What suits a minibinder to the phage replisome organiser N-terminal domain?

The target is a phage replisome organiser N-terminal domain-containing protein from Bacillota.

Target sequence: MADNKKYYYLKLKENFFESEEMALLEGQENGMEYSLILLKMYLRSLKGEGKLMFRNLIPYTPETLARVLRHDERIVKEAIDIFEGLGLIEKLDGGAIFMTDIQNFIGESSTEADRKRAYRAKIEKEREMEAQGKG

Starting minibinder sequence: HVVFEEGDTPEEKALRRELARLGAEIKRKNLAVADAFIEGESDESFLRKADDLAEVAKKYLIVAFKLKIKIAEKKYGGFLPPEVMRQYYAALRQ

Structure prediction before any mutation:
Amino acid sequence: MADNKKYYYLKLKENFFESEEMALLEGQENGMEYSLILLKMYLRSLKGEGKLMFRNLIPYTPETLARVLRHDERIVKEAIDIFEGLGLIEKLDGGAIFMTDIQNFIGESSTEADRKRAYRAKIEKEREMEAQGKG
Amino acid sequence: HVVFEEGDTPEEKALRRELARLGAEIKRKNLAVADAFIEGESDESFLRKADDLAEVAKKYLIVAFKLKIKIAEKKYGGFLPPEVMRQYYAALRQ
Repeated sequence: MADNKKYYYLKLKENFFESEEMALLEGQENGMEYSLILLKMYLRSLKGEGKLMFRNLIPYTPETLARVLRHDERIVKEAIDIFEGLGLIEKLDGGAIFMTDIQNFIGESSTEADRKRAYRAKIEKEREMEAQGKG
Repeated sequence: HVVFEEGDTPEEKALRRELARLGAEIKRKNLAVADAFIEGESDESFLRKADDLAEVAKKYLIVAFKLKIKIAEKKYGGFLPPEVMRQYYAALRQ
């Protein structure tokens, strides 16, 4: 299944809140809110492989992003400027925000996560073999 | 699993226990988000699980800032430079 590789890369690393990127944000005046905004942006970008897209079709504007994240629009605009200045995001052609460091937060952190994925793949293969054997 | 530091006060130990509890909850909700993606759940269901994770993360960040403040207060003898204090307390009040 092609999606098993994406599953490994689409969950937050166990050390997400201990990352250097989070430490850089925590030193700023509104750092806790910026850190939460960054996390929410990562989570919403998962299905778009780093791109912030409504239903994978329409780029979020800062205004619509603030609404869906439930943060003040001015704070979200400030956060976006800071994230862009730090290289944590970039704006793509067409206006979509891309989470440039998504691999630093997603998908490689845990032997436990790898074992769970392998176990699920094993169970699904066993179910397929049983169905074929009876079919 | 809680990792204490040498010289922790009872308040610092309590905050570290709460961080460990919230960290475990984050781990469980992070797996739920990943599972929702793999199982092909609707966008609404996926985002609801992402929102649940974000709520626990907010609690985690608040407790983490409280711990950092307590450690910094102890390090500076109960007084932080005004600039540092403004940054920490402004972040916690938002």

The structures and the binding effects described here were all computed from structural models; none of them was measured in a laboratory.

The first step made three swaps in the starting design, which served as the baseline: F37Y in binder helix 1, F65P in helix 2 and A91M in helix 3. Together they were predicted to impair binding, so the baseline stayed as it was. The binder's F37 had packed against target L10 and K47, and Y37 leaned on L46 and K47 instead. F65 had covered target E26 and M32, while P65 made no lasting contact. M91 still packed on M32, but the unchanged binder residue Q87 lost its packing on E29. Losing the large aromatic ring at 65 probably hurt, though the three swaps can't be separated here.

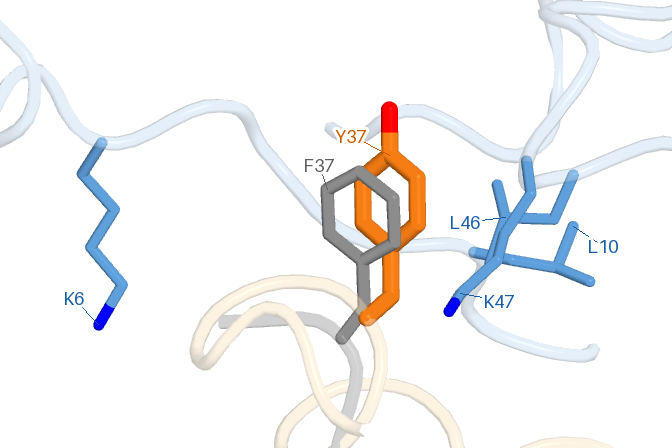
F37Y in the binder, with the old side chain in gray, the new one in orange and target residues K6, L10, L46 and K47 in blue. Dashes in these pictures mark polar contacts in a single prediction; a bond that most other predictions lack is treated as absent in the text.

The next step tried N30H and L31R in helix 1 with A90G in helix 3. The calculation strongly disfavored this set, and the baseline was kept. N30 had packed on target K11 and L12, and its side chain had hydrogen-bonded to the backbone of L12. L31 only grazed K11, and A90 only grazed E29. With the swaps in place, the model could not settle on a reliable arrangement of the two proteins, so there are no new contacts to read. One plausible factor is charge: R31 would bring a positive side chain close to the positive K11.

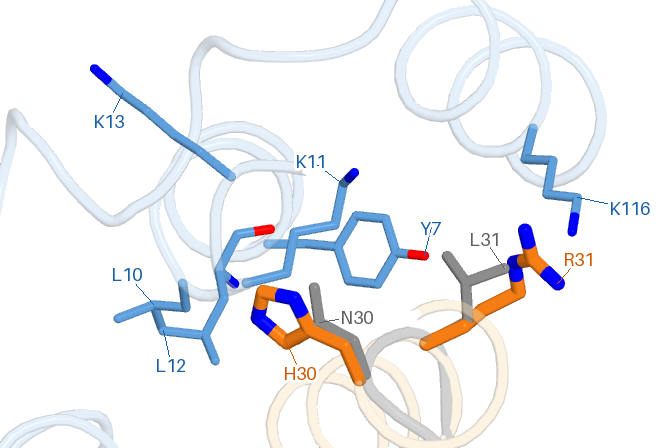
N30H and L31R, with the variant laid onto the earlier design's pose, near target residues Y7, L10, K11, L12, K13 and K116.

Then came a single swap in helix 2, F65Y. It was predicted to improve binding, and it was carried forward into the baseline. F65 had packed on target E26 and M32, and Y65 was seen packing on M32. The contact list therefore got no longer, and it doesn't explain the gain. What can be said is that tyrosine keeps the aromatic ring against M32 while adding a polar hydroxyl, which may suit a spot that has both a methionine and a glutamate nearby.

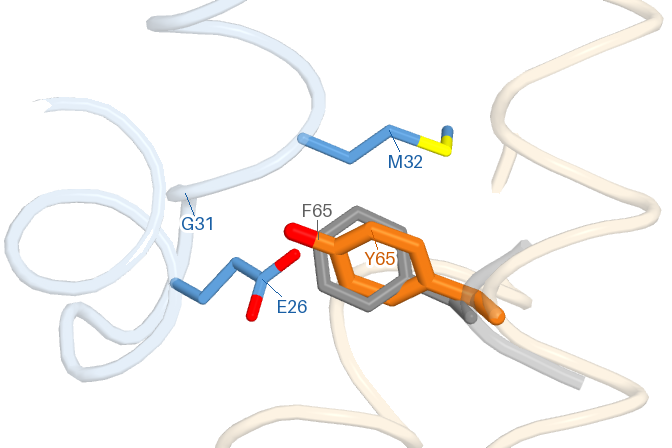
F65Y in the binder beside target residues E26, G31 and M32.

On that new baseline, a step combined L31F in helix 1 with F46Q and A54F in helix 2. The result was predicted to be far worse, and none of the three was kept. Before the change, F46 packed on target L46 and K47, A54 packed on K40, and L31 had no lasting contact. Afterward the modelled complex was too uncertain to assign contacts. Q46 would give up an aromatic surface and F54 would add a lot of bulk, but this step alone can't say which mattered.

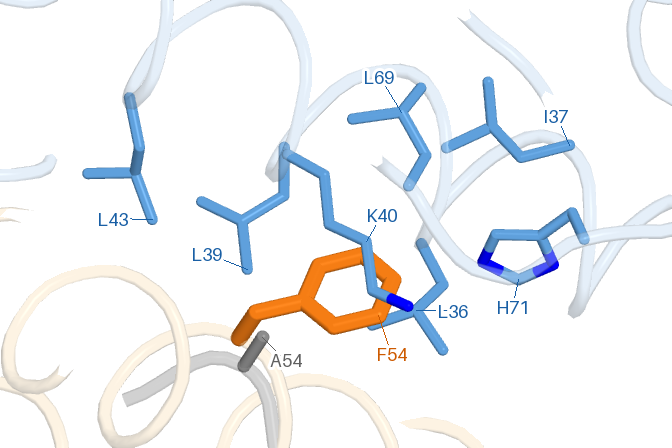
A54F, with the variant laid onto the earlier design's pose, near target residues L36, I37, L39, K40, L43, L69 and H71.

The following step changed one residue in helix 3, Q87E. Binding was predicted to be impaired, so Q87 stayed. The glutamine had packed on target G27, whereas E87 made only passing contact with G27 and E29. A likely reason is charge: the swap puts a negative side chain next to the negative E29.

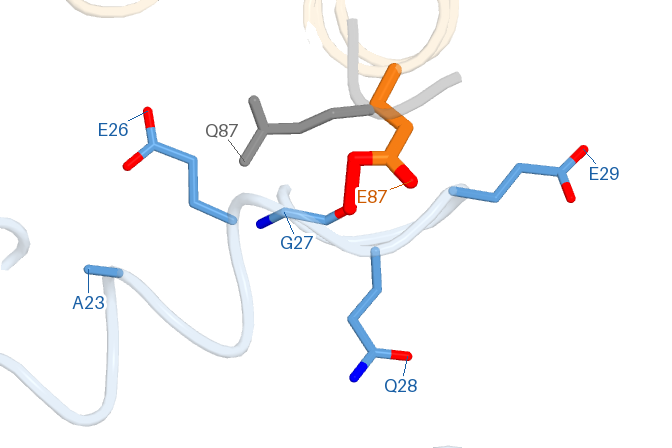
Q87E in the binder near target residues A23, E26, G27, Q28 and E29.

A single swap in helix 1, F37K, was tried next. The calculation disfavored it, and the baseline did not change. F37 had packed on target L46 and K47, but K37 only brushed L46. Lysine gives up the aromatic ring and adds a positive charge near the positive K47, which probably accounts for the loss.

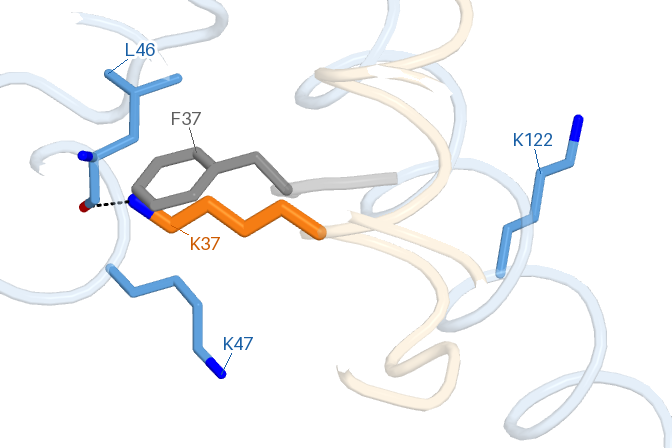
F37K in the binder near target residues L46, K47 and K122.

Another step tested A54F by itself. It was predicted to be far worse, and A54 was retained. The small alanine had packed on target K40, and with phenylalanine there the model no longer gave a trustworthy complex. Because this was the only swap, it shows that A54F is enough to produce a large predicted loss, as in the earlier three-swap step. F46Q and L31F therefore remain unjudged. The simplest inference is that the phenylalanine is too big for the space facing K40.

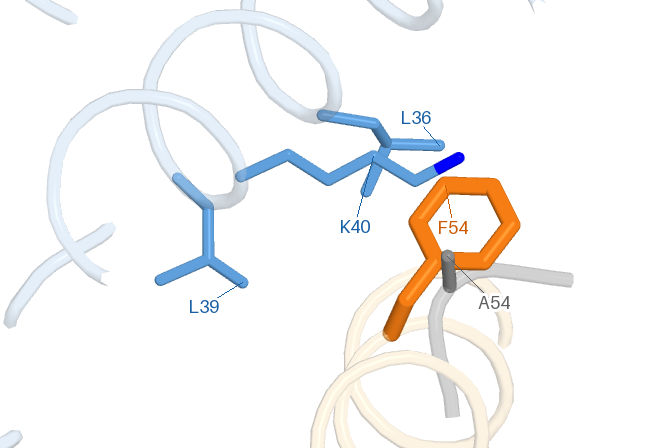
A54F in the binder near target residues L36, L39 and K40.

F37K came back in the next step, joined by A32V in helix 1 and D52A in helix 2. This set was predicted to impair binding, and the baseline held. Neither position 32 nor position 52 had a lasting target contact before or after. K37 packed on K47 but no longer on L46, while the binder's N30 gained packing on L10. The outcome matches that of F37K alone, so the lost aromatic ring and the added positive charge are again the likeliest cause.

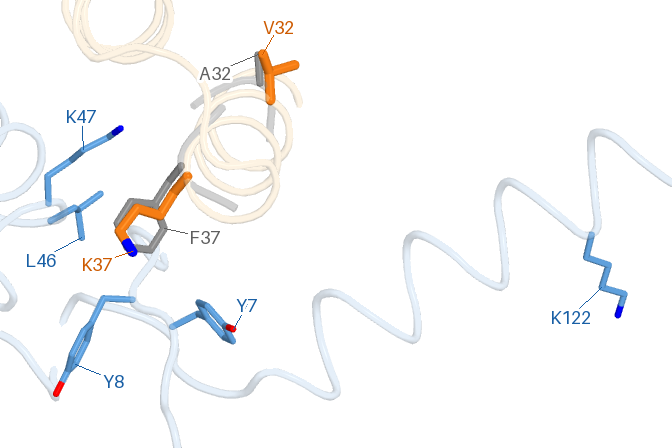
F37K and A32V in the binder near target residues Y7, Y8, L46, K47 and K122.

Three helix 2 swaps followed: L47Y, D51S and Y65L. Together they were strongly disfavored by the calculation, and all were dropped. L47 had packed on target R44, D51 had formed a salt bridge with R70, and Y65 had packed on M32. No dependable complex was predicted afterward. D51S removes the negative charge that paired with R70, which may well have contributed, but the step doesn't isolate it.

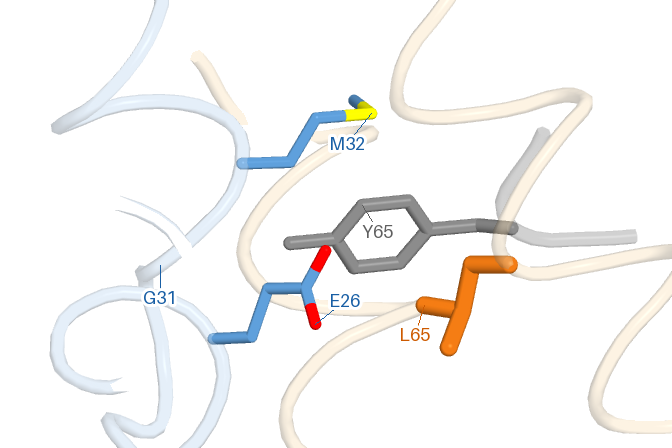
Y65L, with the variant laid onto the earlier design's pose, near target residues E26, G31 and M32.

Position 87 was revisited with Q87I alone. Predicted binding was essentially unchanged, and the baseline kept its glutamine. Both side chains packed on target G27. Set beside the loss with Q87E, this suggests that an uncharged side chain is acceptable here, whether polar or greasy.

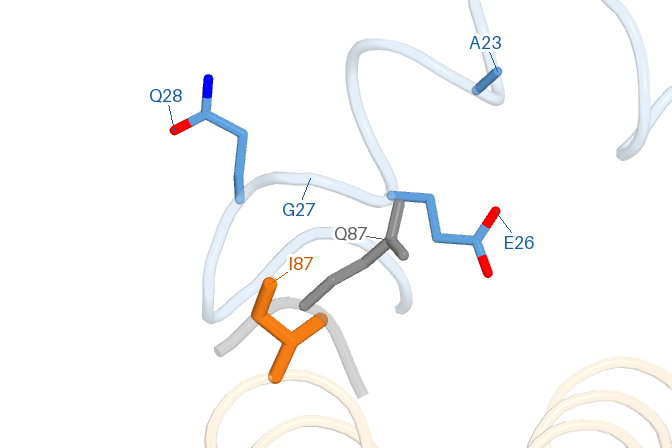
Q87I in the binder near target residues A23, E26, G27 and Q28.

The next single swap was A64Q, in helix 2. The calculation saw no real difference, so it was not adopted. A64 had no lasting target contact, whereas the side chain of Q64 hydrogen-bonded to the backbone of F17. An extra polar contact, then, brought no clear predicted benefit, and the contacts don't show why.

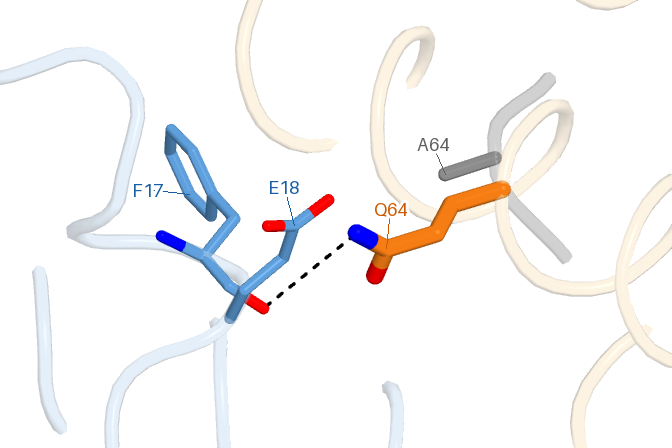
A64Q in the binder near target residues F17 and E18.

A further step combined E41M in a binder loop, D43N at helix 2 and Q87T in helix 3. Predicted binding came out about level, and the baseline was left alone. E41 had used its own backbone to hydrogen-bond to target K47, and D43 had formed a salt bridge with K47. M41 and N43 merely touched that lysine. T87 gave up packing on G27 for slight contact with E26 and E29, and the binder's L61 gained packing on L36. Losing two negative charges near K47 would be expected to cost something, so a gain elsewhere may have hidden the cost.

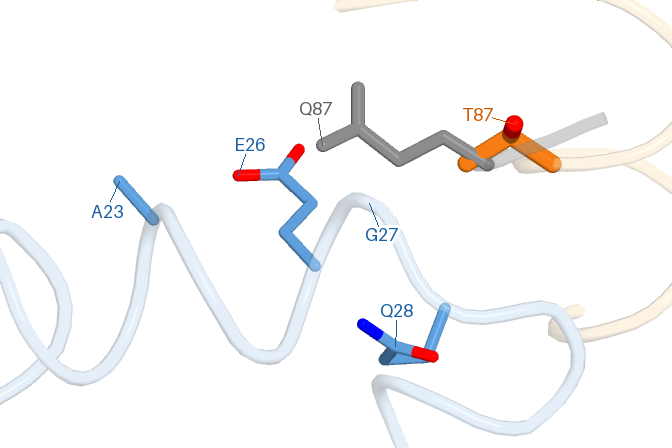
Q87T in the binder near target residues A23, E26, G27 and Q28.

After that came F46Y and L61Y in helix 2 with R93V in helix 3. The trio was predicted to be far worse, and it was rejected. Yet the contacts looked richer. Y46 still packed on target L46 and K47, and its side chain also hydrogen-bonded to the backbone of L43. Y61 kept F17 and M32 and added S35 and L36. Position 93 touched nothing lasting either way. The contacts don't explain the loss, which is a useful warning against judging a design by the length of its contact list.

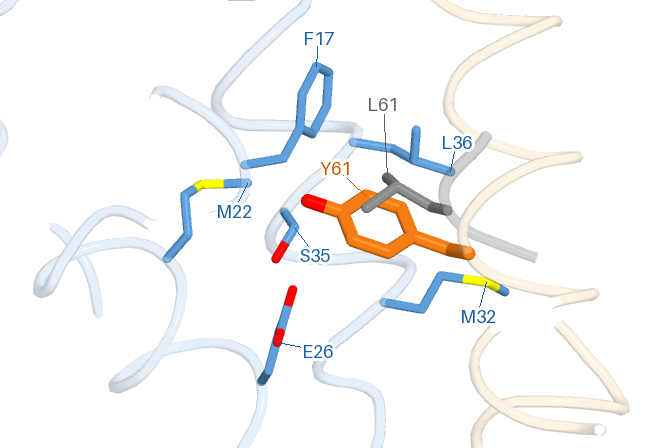
L61Y in the binder near target residues F17, M22, E26, M32, S35 and L36.

The next step joined K27Q in helix 1 to A54V and A64Q in helix 2. It was predicted to improve binding, and all three swaps entered the baseline. V54 packed on target L39 as well as K40, where A54 had reached only K40. Q27 and Q64 made light contacts, with L12 and E14 and with F17 and E18 respectively. The binder's L61 also packed on L36. A64Q alone had made no difference on the same baseline, so the gain more likely came from K27Q, A54V or the combination. Valine's modest extra greasy surface against L39 is a reasonable candidate.

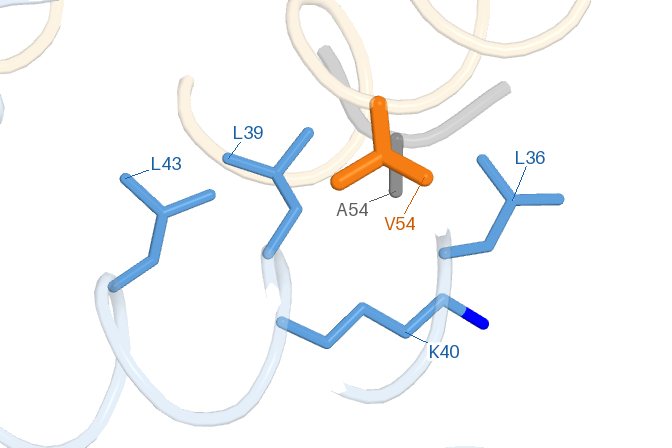
A54V in the binder near target residues L36, L39, K40 and L43.

Building on that baseline, a step introduced L31D in helix 1, I62R in helix 2 and Q87I in helix 3. The calculation favored the set, and all three were carried forward. R62 packed on target M32 just as I62 had. D31, like L31, made no lasting contact. Q87 had packed on E29 and hydrogen-bonded through its side chain to that residue's backbone, while I87 only skimmed E26, G27, Q28 and E29. The contacts don't explain the improvement. Q87I had been neutral by itself on an earlier baseline, so L31D, I62R or the combination is the likelier source.

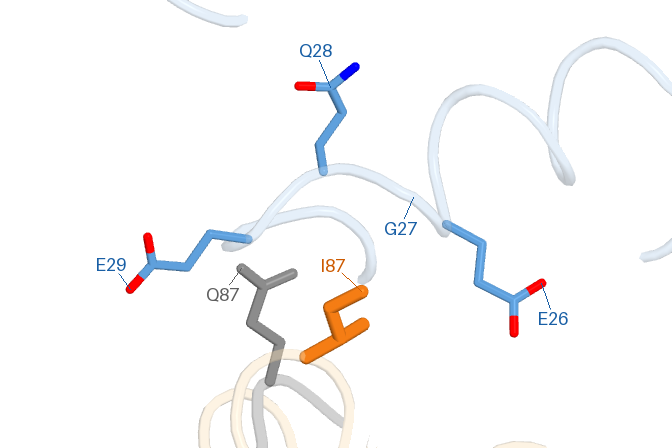
Q87I in the binder near target residues E26, G27, Q28 and E29.

The step after that enlarged three side chains: F37W in helix 1, with A50L and V54L in helix 2. Predicted binding fell sharply, and the baseline stood. F37 had packed on target Y9, L46 and K47, A50 on L43, and V54 on L39 and K40. The modelled complex became unreliable once they were replaced. Too much bulk in a closely packed area is the likely problem, though the culprit can't be singled out.

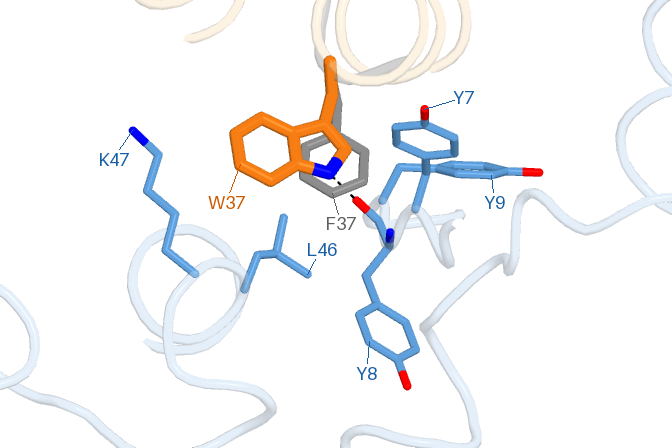
F37W in the binder near target residues Y7, Y8, Y9, L46 and K47.

F37Y returned next, alongside L53H in helix 2 and Y88Q in helix 3. This combination was predicted to be far worse, and it was discarded. Y37 kept packing on target K47 but lost Y9 and L46. H53 packed on L39 and L43, where L53 had packed on L43 alone. Q88 lost a faint contact with E26, and packing on M32 passed from the binder's A91 to its Q94. Placing a more polar histidine against two leucines may have hurt, but the swaps were not tested apart.

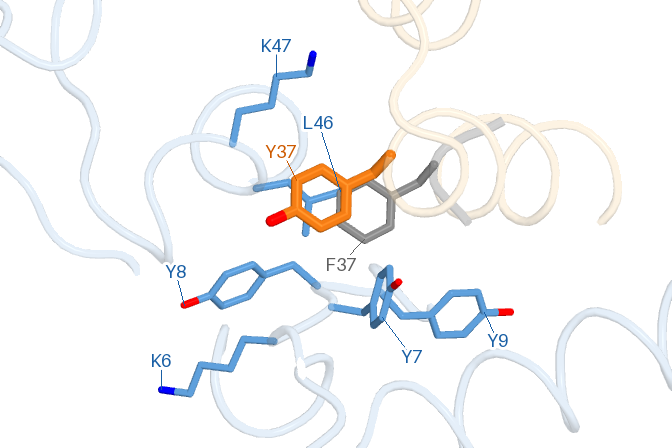
F37Y in the binder near target residues K6, Y7, Y8, Y9, L46 and K47.

A later step paired F37K in helix 1 with L47W in helix 2 and E83K in helix 3. Predicted binding was about the same, so the baseline was not replaced. K37 lost the packing of F37, but its side chain hydrogen-bonded to the backbone of target Y8. W47 packed on L43 as well as R44, and the binder's L53 gained L12. Against that, N30 lost K11, and F46 lost both L46 and K47. Position 83 made no lasting contact. F37K alone had been unfavorable, so the larger aromatic surface of W47 may have made up for it.

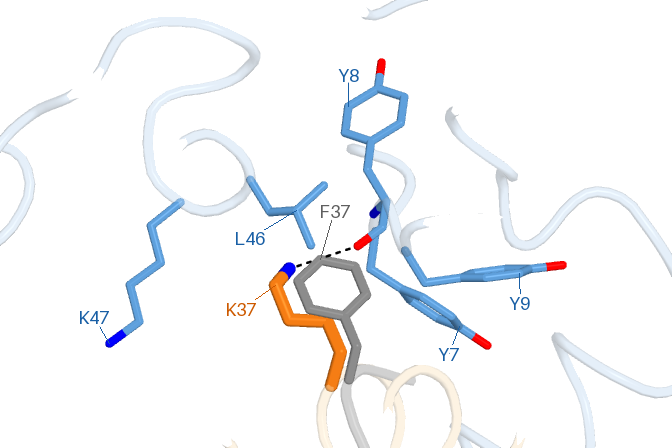
F37K in the binder near target residues Y7, Y8, Y9, L46 and K47.

One more step brought together G40Y in a loop, F46L in helix 2 and A91L in helix 3. It was predicted to impair binding, and the baseline remained. Y40 packed on target R120, a new contact. The binder's new leucine at 46 still packed on K47 but lost the target's own L46, and L91 only grazed M32, where A91 had packed. Elsewhere in the binder, I87 gained E26, R93 hydrogen-bonded to target N30, and Q94 packed on M32. These gains did not rescue the set, and the loss of the aromatic ring at 46 is one plausible reason.

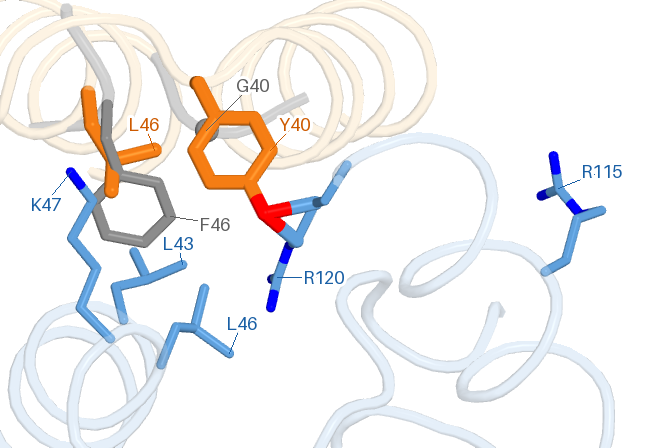
F46L and G40Y in the binder near target residues L43, L46, K47, R115 and R120.

That was the last step. The best design overall was therefore the baseline set by L31D, I62R and Q87I, which also carries F65Y, K27Q, A54V and A64Q. It was predicted to bind far better than the starting design.

Final minibinder sequence: HVVFEEGDTPEEKALRRELARLGAEIQRKNDAVADAFIEGESDESFLRKADDLVEVAKKYLRVQYKLKIKIAEKKYGGFLPPEVMRIYYAALRQ

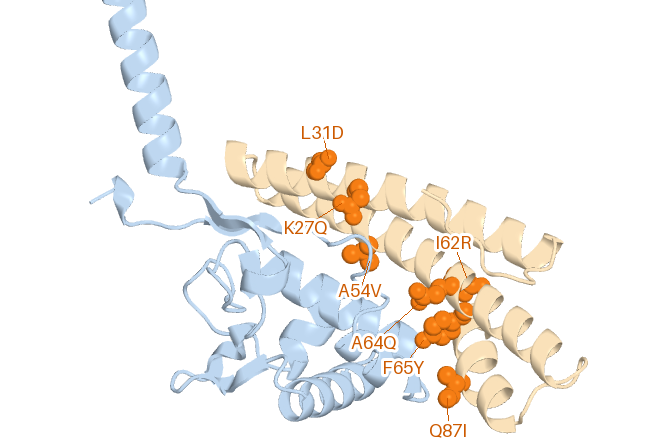
The whole final complex, with the target in pale blue, the binder in pale orange and the side chains that differ from the start as orange spheres.

What do the predictions favor against this target? Mostly a greasy helix 2 with charges at its edges. Binder L61, with I26, A57 and Y60, surrounds target F17, and L61 also reaches M32 and L36. Position 65 favors an aromatic side chain, and tyrosine beat phenylalanine in a direct test. In the final model, Y65 packs on E26 and M32, and its side chain hydrogen-bonds to the backbone of M32.

Position 54 wants something small. Alanine worked, valine came in with a favorable set, and phenylalanine alone was very damaging. Leucine appeared only in a failed combination, so it is doubtful rather than excluded. At 37, phenylalanine against Y9, L46 and K47 is the safest choice: lysine alone was worse, and no replacement there was part of an improvement. F46 also looks worth keeping, although its swaps were never tested singly.

For charge, D51 facing R70 and K68 facing E26 are sensible pairings to preserve. D43 pairs with K47, but a set containing D43N cost nothing overall, so that bridge may be less critical. Near E26 and E29, position 87 should avoid a negative charge, while glutamine and isoleucine performed alike when compared directly.

Above all, avoid forcing bulk into the helix 2 surface, and don't assume that more contacts mean better predicted binding.